Designing a minibinder against a Faecalibaculum nitroreductase domain-containing protein

The target is a nitroreductase domain-containing protein from Faecalibaculum: MTPTELLLDRASCKSYTSEPLLPDEARLIVQAGQAAPSGMNRQPTAFLAVLDPAIRDRLSRLNAAVLQTKTDPFYGAPAVFAVLADPSASTYLYDGSLAAGQMLLQANALGLGSCWIHRAREIFETEEGKSILKQAGLPEDYEGIGFVIAGHPATKPAVKKKTSLTGWLV

The starting design is a helical minibinder of 69 residues: GEEARRREYERYLRIFEVYKNIEARDPELVELLDRKEKEFKEAAAATPRSLAEIYDEIMAEYFEEVAKR

The site combines hydrophobic and acidic surface. Target loops supply E19, P20, L22, G111 and H152, and target helices supply D24, E25, L28, A109 and L110. The binder meets them mainly with helix 1, while helix 3 reaches target D24. Every structure and outcome here is a computed view of the interface, and none is a laboratory measurement. Each round mutates the parent, meaning the best design so far.

Problem 1. Say whether E8→V/I15→S, both in binder helix 1, raises binding.

Solution. It doesn't; predicted binding falls sharply. In the parent, E8 only grazes target L22, while I15 lies against target L22, D24 and E25. The variant cannot be placed reliably on the target. A small, polar serine probably cannot replace the packing of isoleucine, although the two mutations are not tested separately.

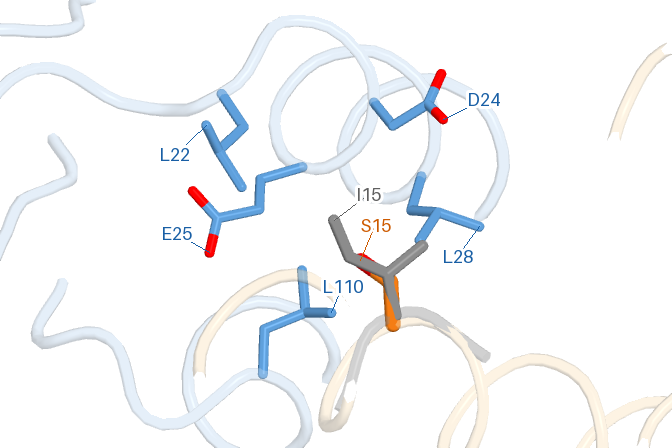
I15→S beside target L22, D24, E25, L28 and L110, with the old side chain gray, the new one orange and target residues blue. Each close-up shows one of several predicted models, with close polar atoms joined by dashes; the discussion ignores those that don't recur across predictions.

Problem 2. Predict the effect of E8→L/R11→I on complex formation.

Solution. Complex formation is predicted to be disfavoured. Binder R11 forms salt bridges with target E19 and E25, and hydrogen bonds with target H152 and the P20 backbone. Isoleucine keeps only the packing against L22 and H152. Binder L8 now rests on target L22, and binder R7 picks up a salt bridge to E19, but these gains apparently fall short of replacing the arginine's network.

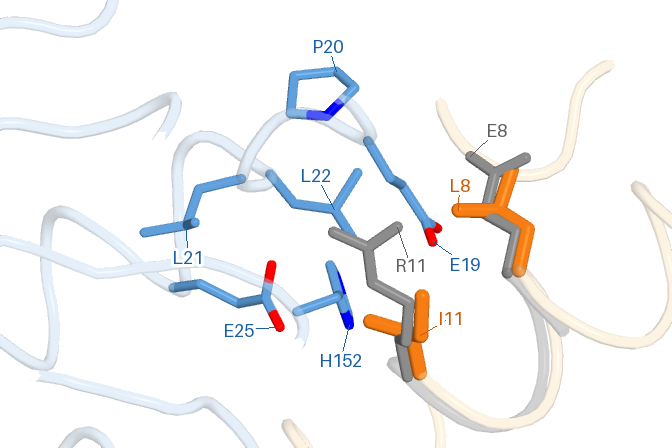
R11→I and E8→L near target E19, P20, L22, E25 and H152.

Problem 3. Would R11→H/Y19→D bind any differently from the parent?

Solution. Yes, far more weakly in the prediction, and no dependable bound arrangement emerges. Histidine is shorter than arginine and mostly uncharged, a poor substitute in salt bridges. Binder Y19 hydrogen bonds to target D24 and covers target L28, so aspartate would bring like charges together and remove hydrophobic surface. Either mutation could be responsible.

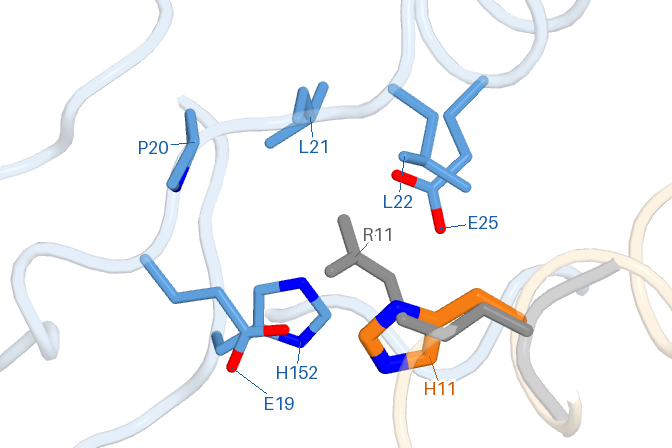
R11→H among target E19, P20, L22, E25 and H152.

Problem 4. Is R14→K worth synthesizing if the goal is tighter binding?

Solution. Probably not; predicted binding looks unchanged, and the parent stays. Binder R14 hydrogen bonds to the backbone of target L110 and leans on G111, whereas lysine just brushes target A109 and L110. That hydrogen bond seems dispensable, at least when a long, positive side chain remains.

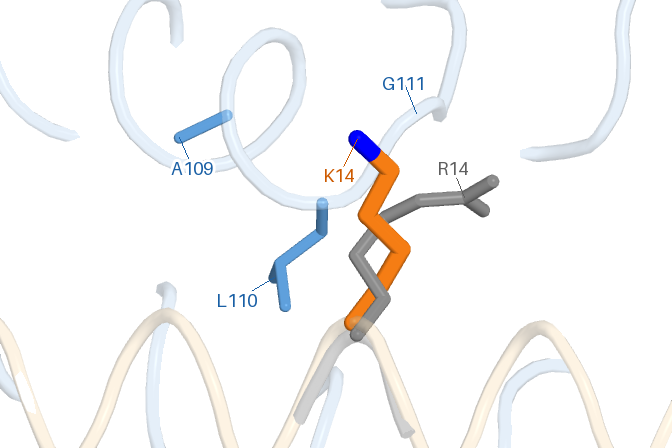
R14→K beside target A109, L110 and G111.

Problem 5. Does Y12→Q/I15→T make the association less stable?

Solution. Yes, the modelled association becomes much less stable, with no trustworthy placement of the binder. In the parent, both Y12 and I15 press against target L22. Smaller, more polar replacements plausibly strip that leucine of its hydrophobic cover, though each one's share is unknown.

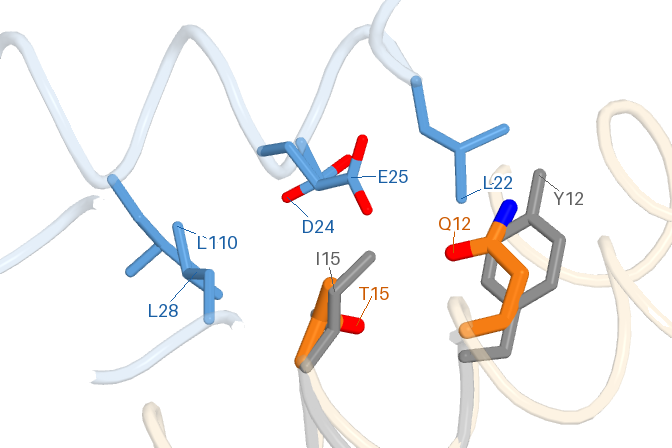
I15→T and Y12→Q with target L22, D24, E25, L28 and L110.

Problem 6. Relative to the parent, is Y55→F a tighter or a looser binder?

Solution. Neither; predicted affinity is about the same, and Y55 stays. This tyrosine in binder helix 3 both touches target D24 and hydrogen bonds to it. Phenylalanine lacks the hydroxyl but keeps the packing, which suggests that this particular bond adds little.

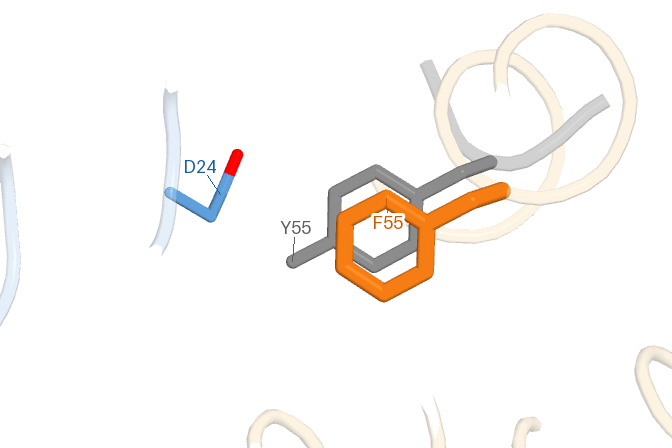
Y55→F next to target D24.

Problem 7. Say whether F63→Y/E65→I, both in binder helix 3, raises binding.

Solution. It does in the prediction, and both mutations enter the parent. Binder F63 only skims target R27, but Y63 offers a hydroxyl that hydrogen bonds to target D24. Position 65 has no lasting target contact before or after. The new bond is the likelier explanation, but an indirect effect of I65 cannot be excluded.

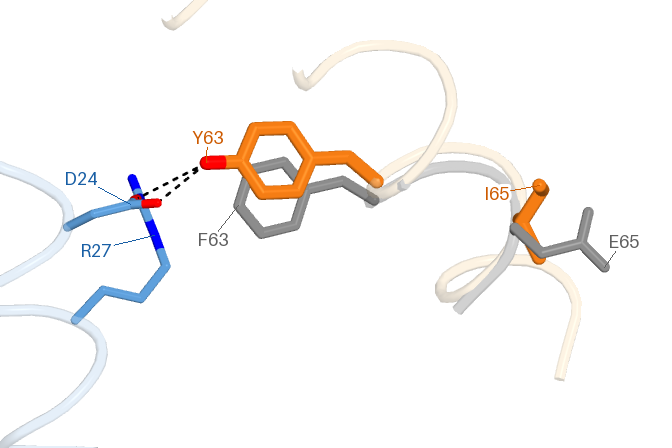
F63→Y and E65→I, with target D24 and R27.

Problem 8. Predict the effect of I15→V/I22→T on complex formation.

Solution. It is predicted to be essentially unaffected, so neither mutation is kept. Valine loosens the contacts of binder I15 with target D24, E25 and L28. Binder position 22 touches target L28 and Q31 lightly either way. Set beside the serine and threonine variants, this suggests that hydrophobic character matters more than exact size at position 15.

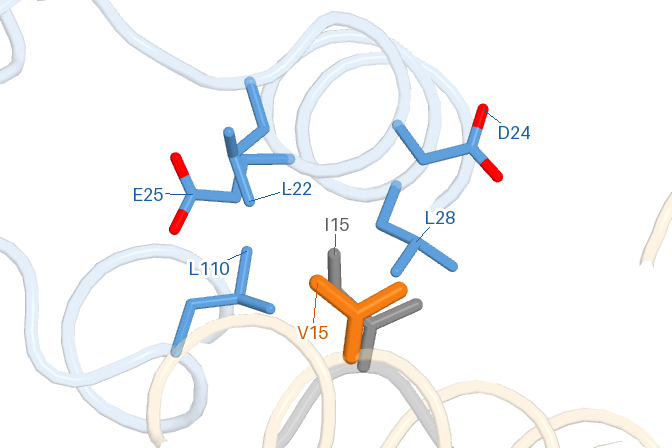
I15→V facing target L22, D24, E25, L28 and L110.

Problem 9. Would R11→T/V18→S bind any differently from the parent?

Solution. Yes, it is expected to bind far more weakly. Binder T11 touches target L22 and E25 but makes none of arginine's polar bonds. Binder S18 keeps valine's contact with target L28, loses L110 and hydrogen bonds to target Q106. Neither that bond nor a new salt bridge from binder R7 to target E19 appears to offset the combined losses.

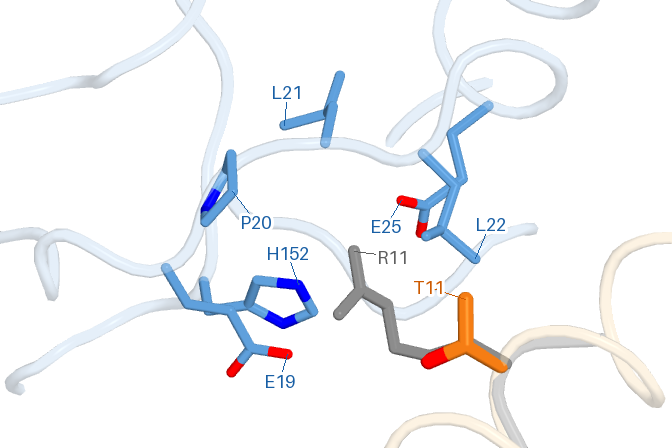
R11→T near target E19, P20, L22, E25 and H152.

Problem 10. Is R11→E worth synthesizing for tighter binding?

Solution. No, it is predicted to bind worse. Binder E11 still lies against target L22 and H152 and hydrogen bonds to the histidine. However, the bond to the target P20 backbone is gone, and a negative charge now sits near target E19 and E25. Attraction has probably turned into repulsion.

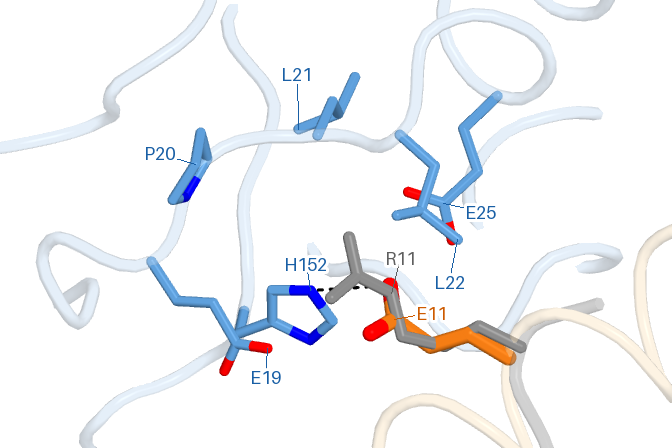
R11→E among target E19, P20, L22, E25 and H152.

Problem 11. Does E10→A make the association less stable?

Solution. No, computed stability is about the same, and the parent is retained. Although binder position 10 adjoins R11, neither glutamate nor alanine engages the target consistently. Successive residues in a helix point about 100 degrees apart, so neighbours can have very different roles.

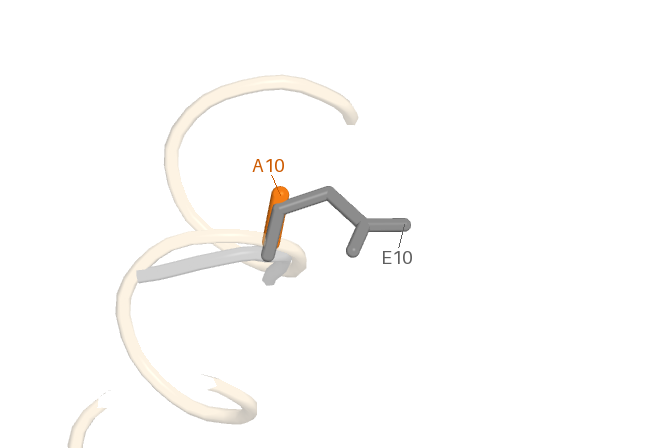
E10→A, with no target residue close enough to be drawn.

Problem 12. Relative to the parent, is E8→L a tighter or a looser binder?

Solution. Tighter, by prediction, and L8 is carried forward. Glutamate scarcely reaches target L22, whereas leucine settles against it, presumably extending the hydrophobic contact. The same mutation appears in round 2, so the loss there now points to R11→I. A useful mutation can be masked by its companion.

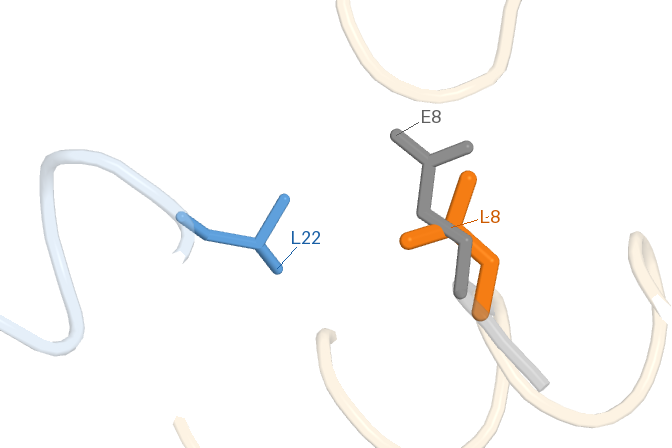
E8→L next to target L22.

Problem 13. Say whether Y19→R raises binding.

Solution. It doesn't; it lowers predicted binding. Binder R19 stays against target L28 and hydrogen bonds to target Q31, but gives up tyrosine's bond and packing with target D24. No salt bridge forms despite the opposite charges. A charged group may be poorly suited to this spot beside L28.

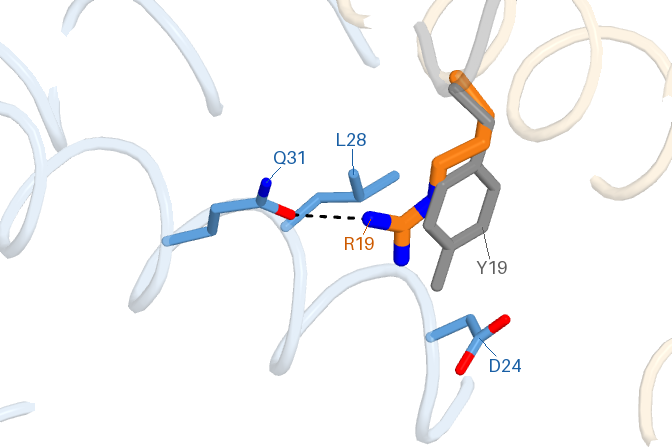
Y19→R with target D24, L28 and Q31.

Problem 14. Predict the effect of Y19→L on complex formation.

Solution. The prediction leaves it about unchanged, so Y19 stays. Leucine also loses target D24 and only brushes target L28, while binder Y63 gains packing against target R27, which may compensate. Losing D24 alone therefore seems insufficient to explain round 13. Both charged replacements at position 19 occur in weaker predicted binders, whereas this neutral one is tolerated.

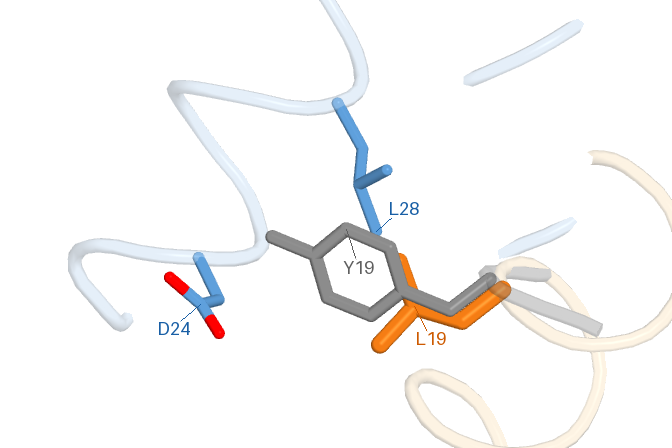
Y19→L beside target D24 and L28.

Problem 15. Would I22→V, in binder helix 1, bind any differently from the parent?

Solution. Yes, it is predicted to bind more strongly, and V22 joins the parent. Both isoleucine and the slightly smaller valine make only glancing contact with target L28 and Q31, so the contacts do not explain the gain.

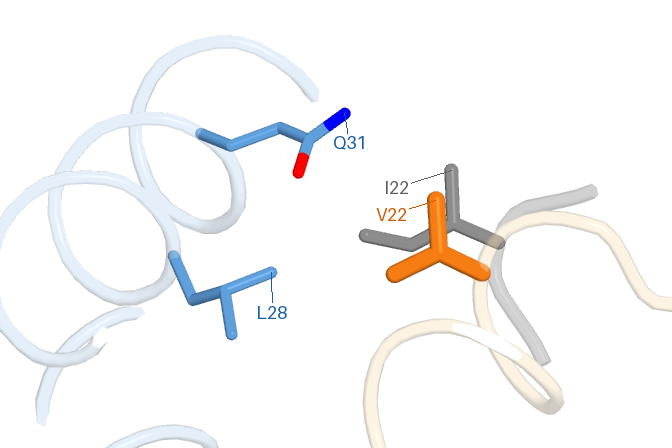
I22→V near target L28 and Q31.

Problem 16. Is Y12→W/R14→Y worth synthesizing for tighter binding?

Solution. No, it is expected to bind far worse, and no reliable complex emerges. In this parent, Y12 rests on target L22, and R14 on target L110 and G111. The bulky new rings may not fit there, or the positive charge at position 14 may be missed. The pair cannot separate these possibilities.

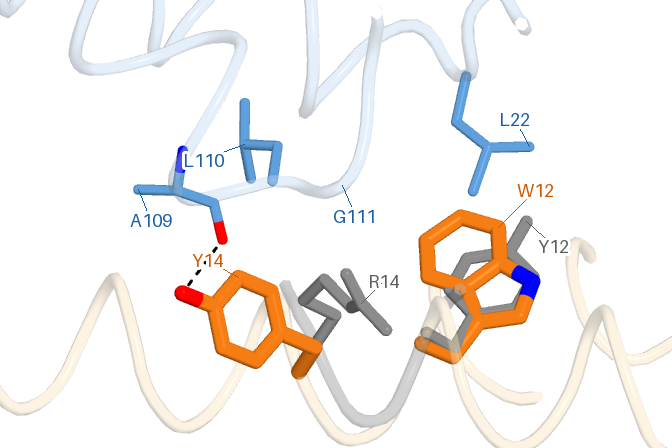
R14→Y and Y12→W with target L22, A109, L110 and G111.

Problem 17. Does R11→E/R14→V make the association less stable?

Solution. Yes, the computed association is far less stable. Binder E11 again sits near the like charges of target E19 and E25. Binder V14 keeps target L110 but loses G111, and binder I15 loses its packing against target D24. The drop exceeds that for R11→E alone, hinting that valine adds harm, although the parents differ.

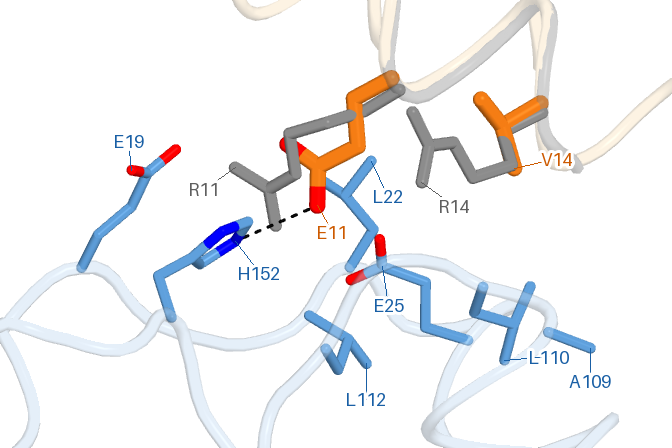
R11→E and R14→V near target E19, L22, E25, L110 and H152.

Problem 18. Relative to the parent, is R11→A a tighter or a looser binder?

Solution. Much looser, by prediction. Alanine loses all of arginine's salt bridges and hydrogen bonds, keeping only faint contact with target L22 and E25. With no companion mutation and no added negative charge, this is the clearest evidence that binder R11 itself supports the modelled interface.

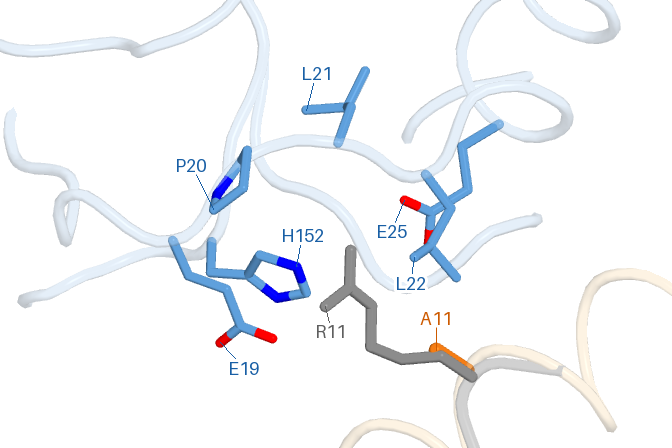
R11→A among target E19, P20, L22, E25 and H152.

Problem 19. Say whether A46→K raises binding.

Solution. It doesn't; predicted binding is flat, and A46 stays. This position in binder helix 2 has no persistent target contact with either side chain. Positive charge apparently needs to reach the target's acidic residues to be useful.

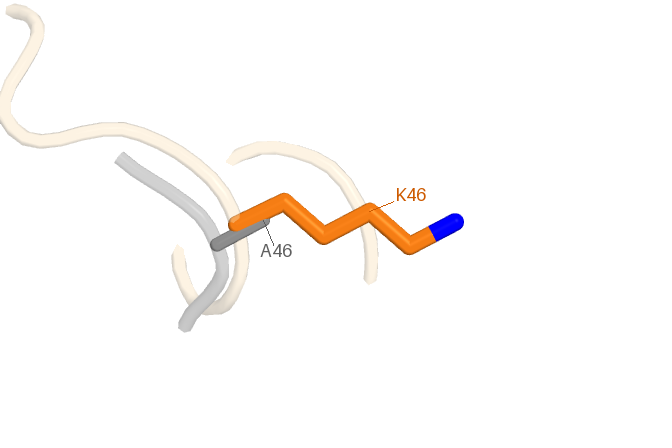
A46→K, with no target residue near enough to be drawn.

The best design overall comes from round 15. It carries E8→L/I22→V/F63→Y/E65→I and is predicted to bind far better than the start, with a confidently modelled interface.

Its sequence is: GEEARRRLYERYLRIFEVYKNVEARDPELVELLDRKEKEFKEAAAATPRSLAEIYDEIMAEYYEIVAKR

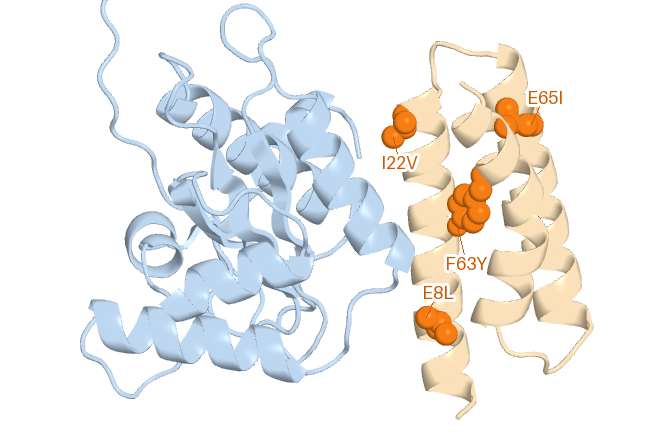
The final complex, with the target pale blue, the binder pale orange and side chains that differ from the start as orange spheres.

What does this target want from a binder? The predictions favour, above all, arginine at binder position 11, where its length and charge link target E19, E25, H152 and the P20 backbone. They also favour hydrophobic cover for target L22 from binder L8, Y12 and I15, with valine apparently tolerated at 15. Binder V18 meets target L28, A109 and L110, and position 14 accepts either arginine or lysine. An uncharged tyrosine or leucine suits binder position 19, and valine is preferred at 22 for reasons that remain unclear. In helix 3, tyrosine or phenylalanine serves at 55, while Y63, favoured together with I65, adds a hydrogen bond to target D24.

The predictions argue against replacing binder R11 or putting a charge at position 19. On the less certain evidence of paired mutations, they also discourage small polar residues at 15 and 18, glutamine or tryptophan at 12, and tyrosine or valine at 14.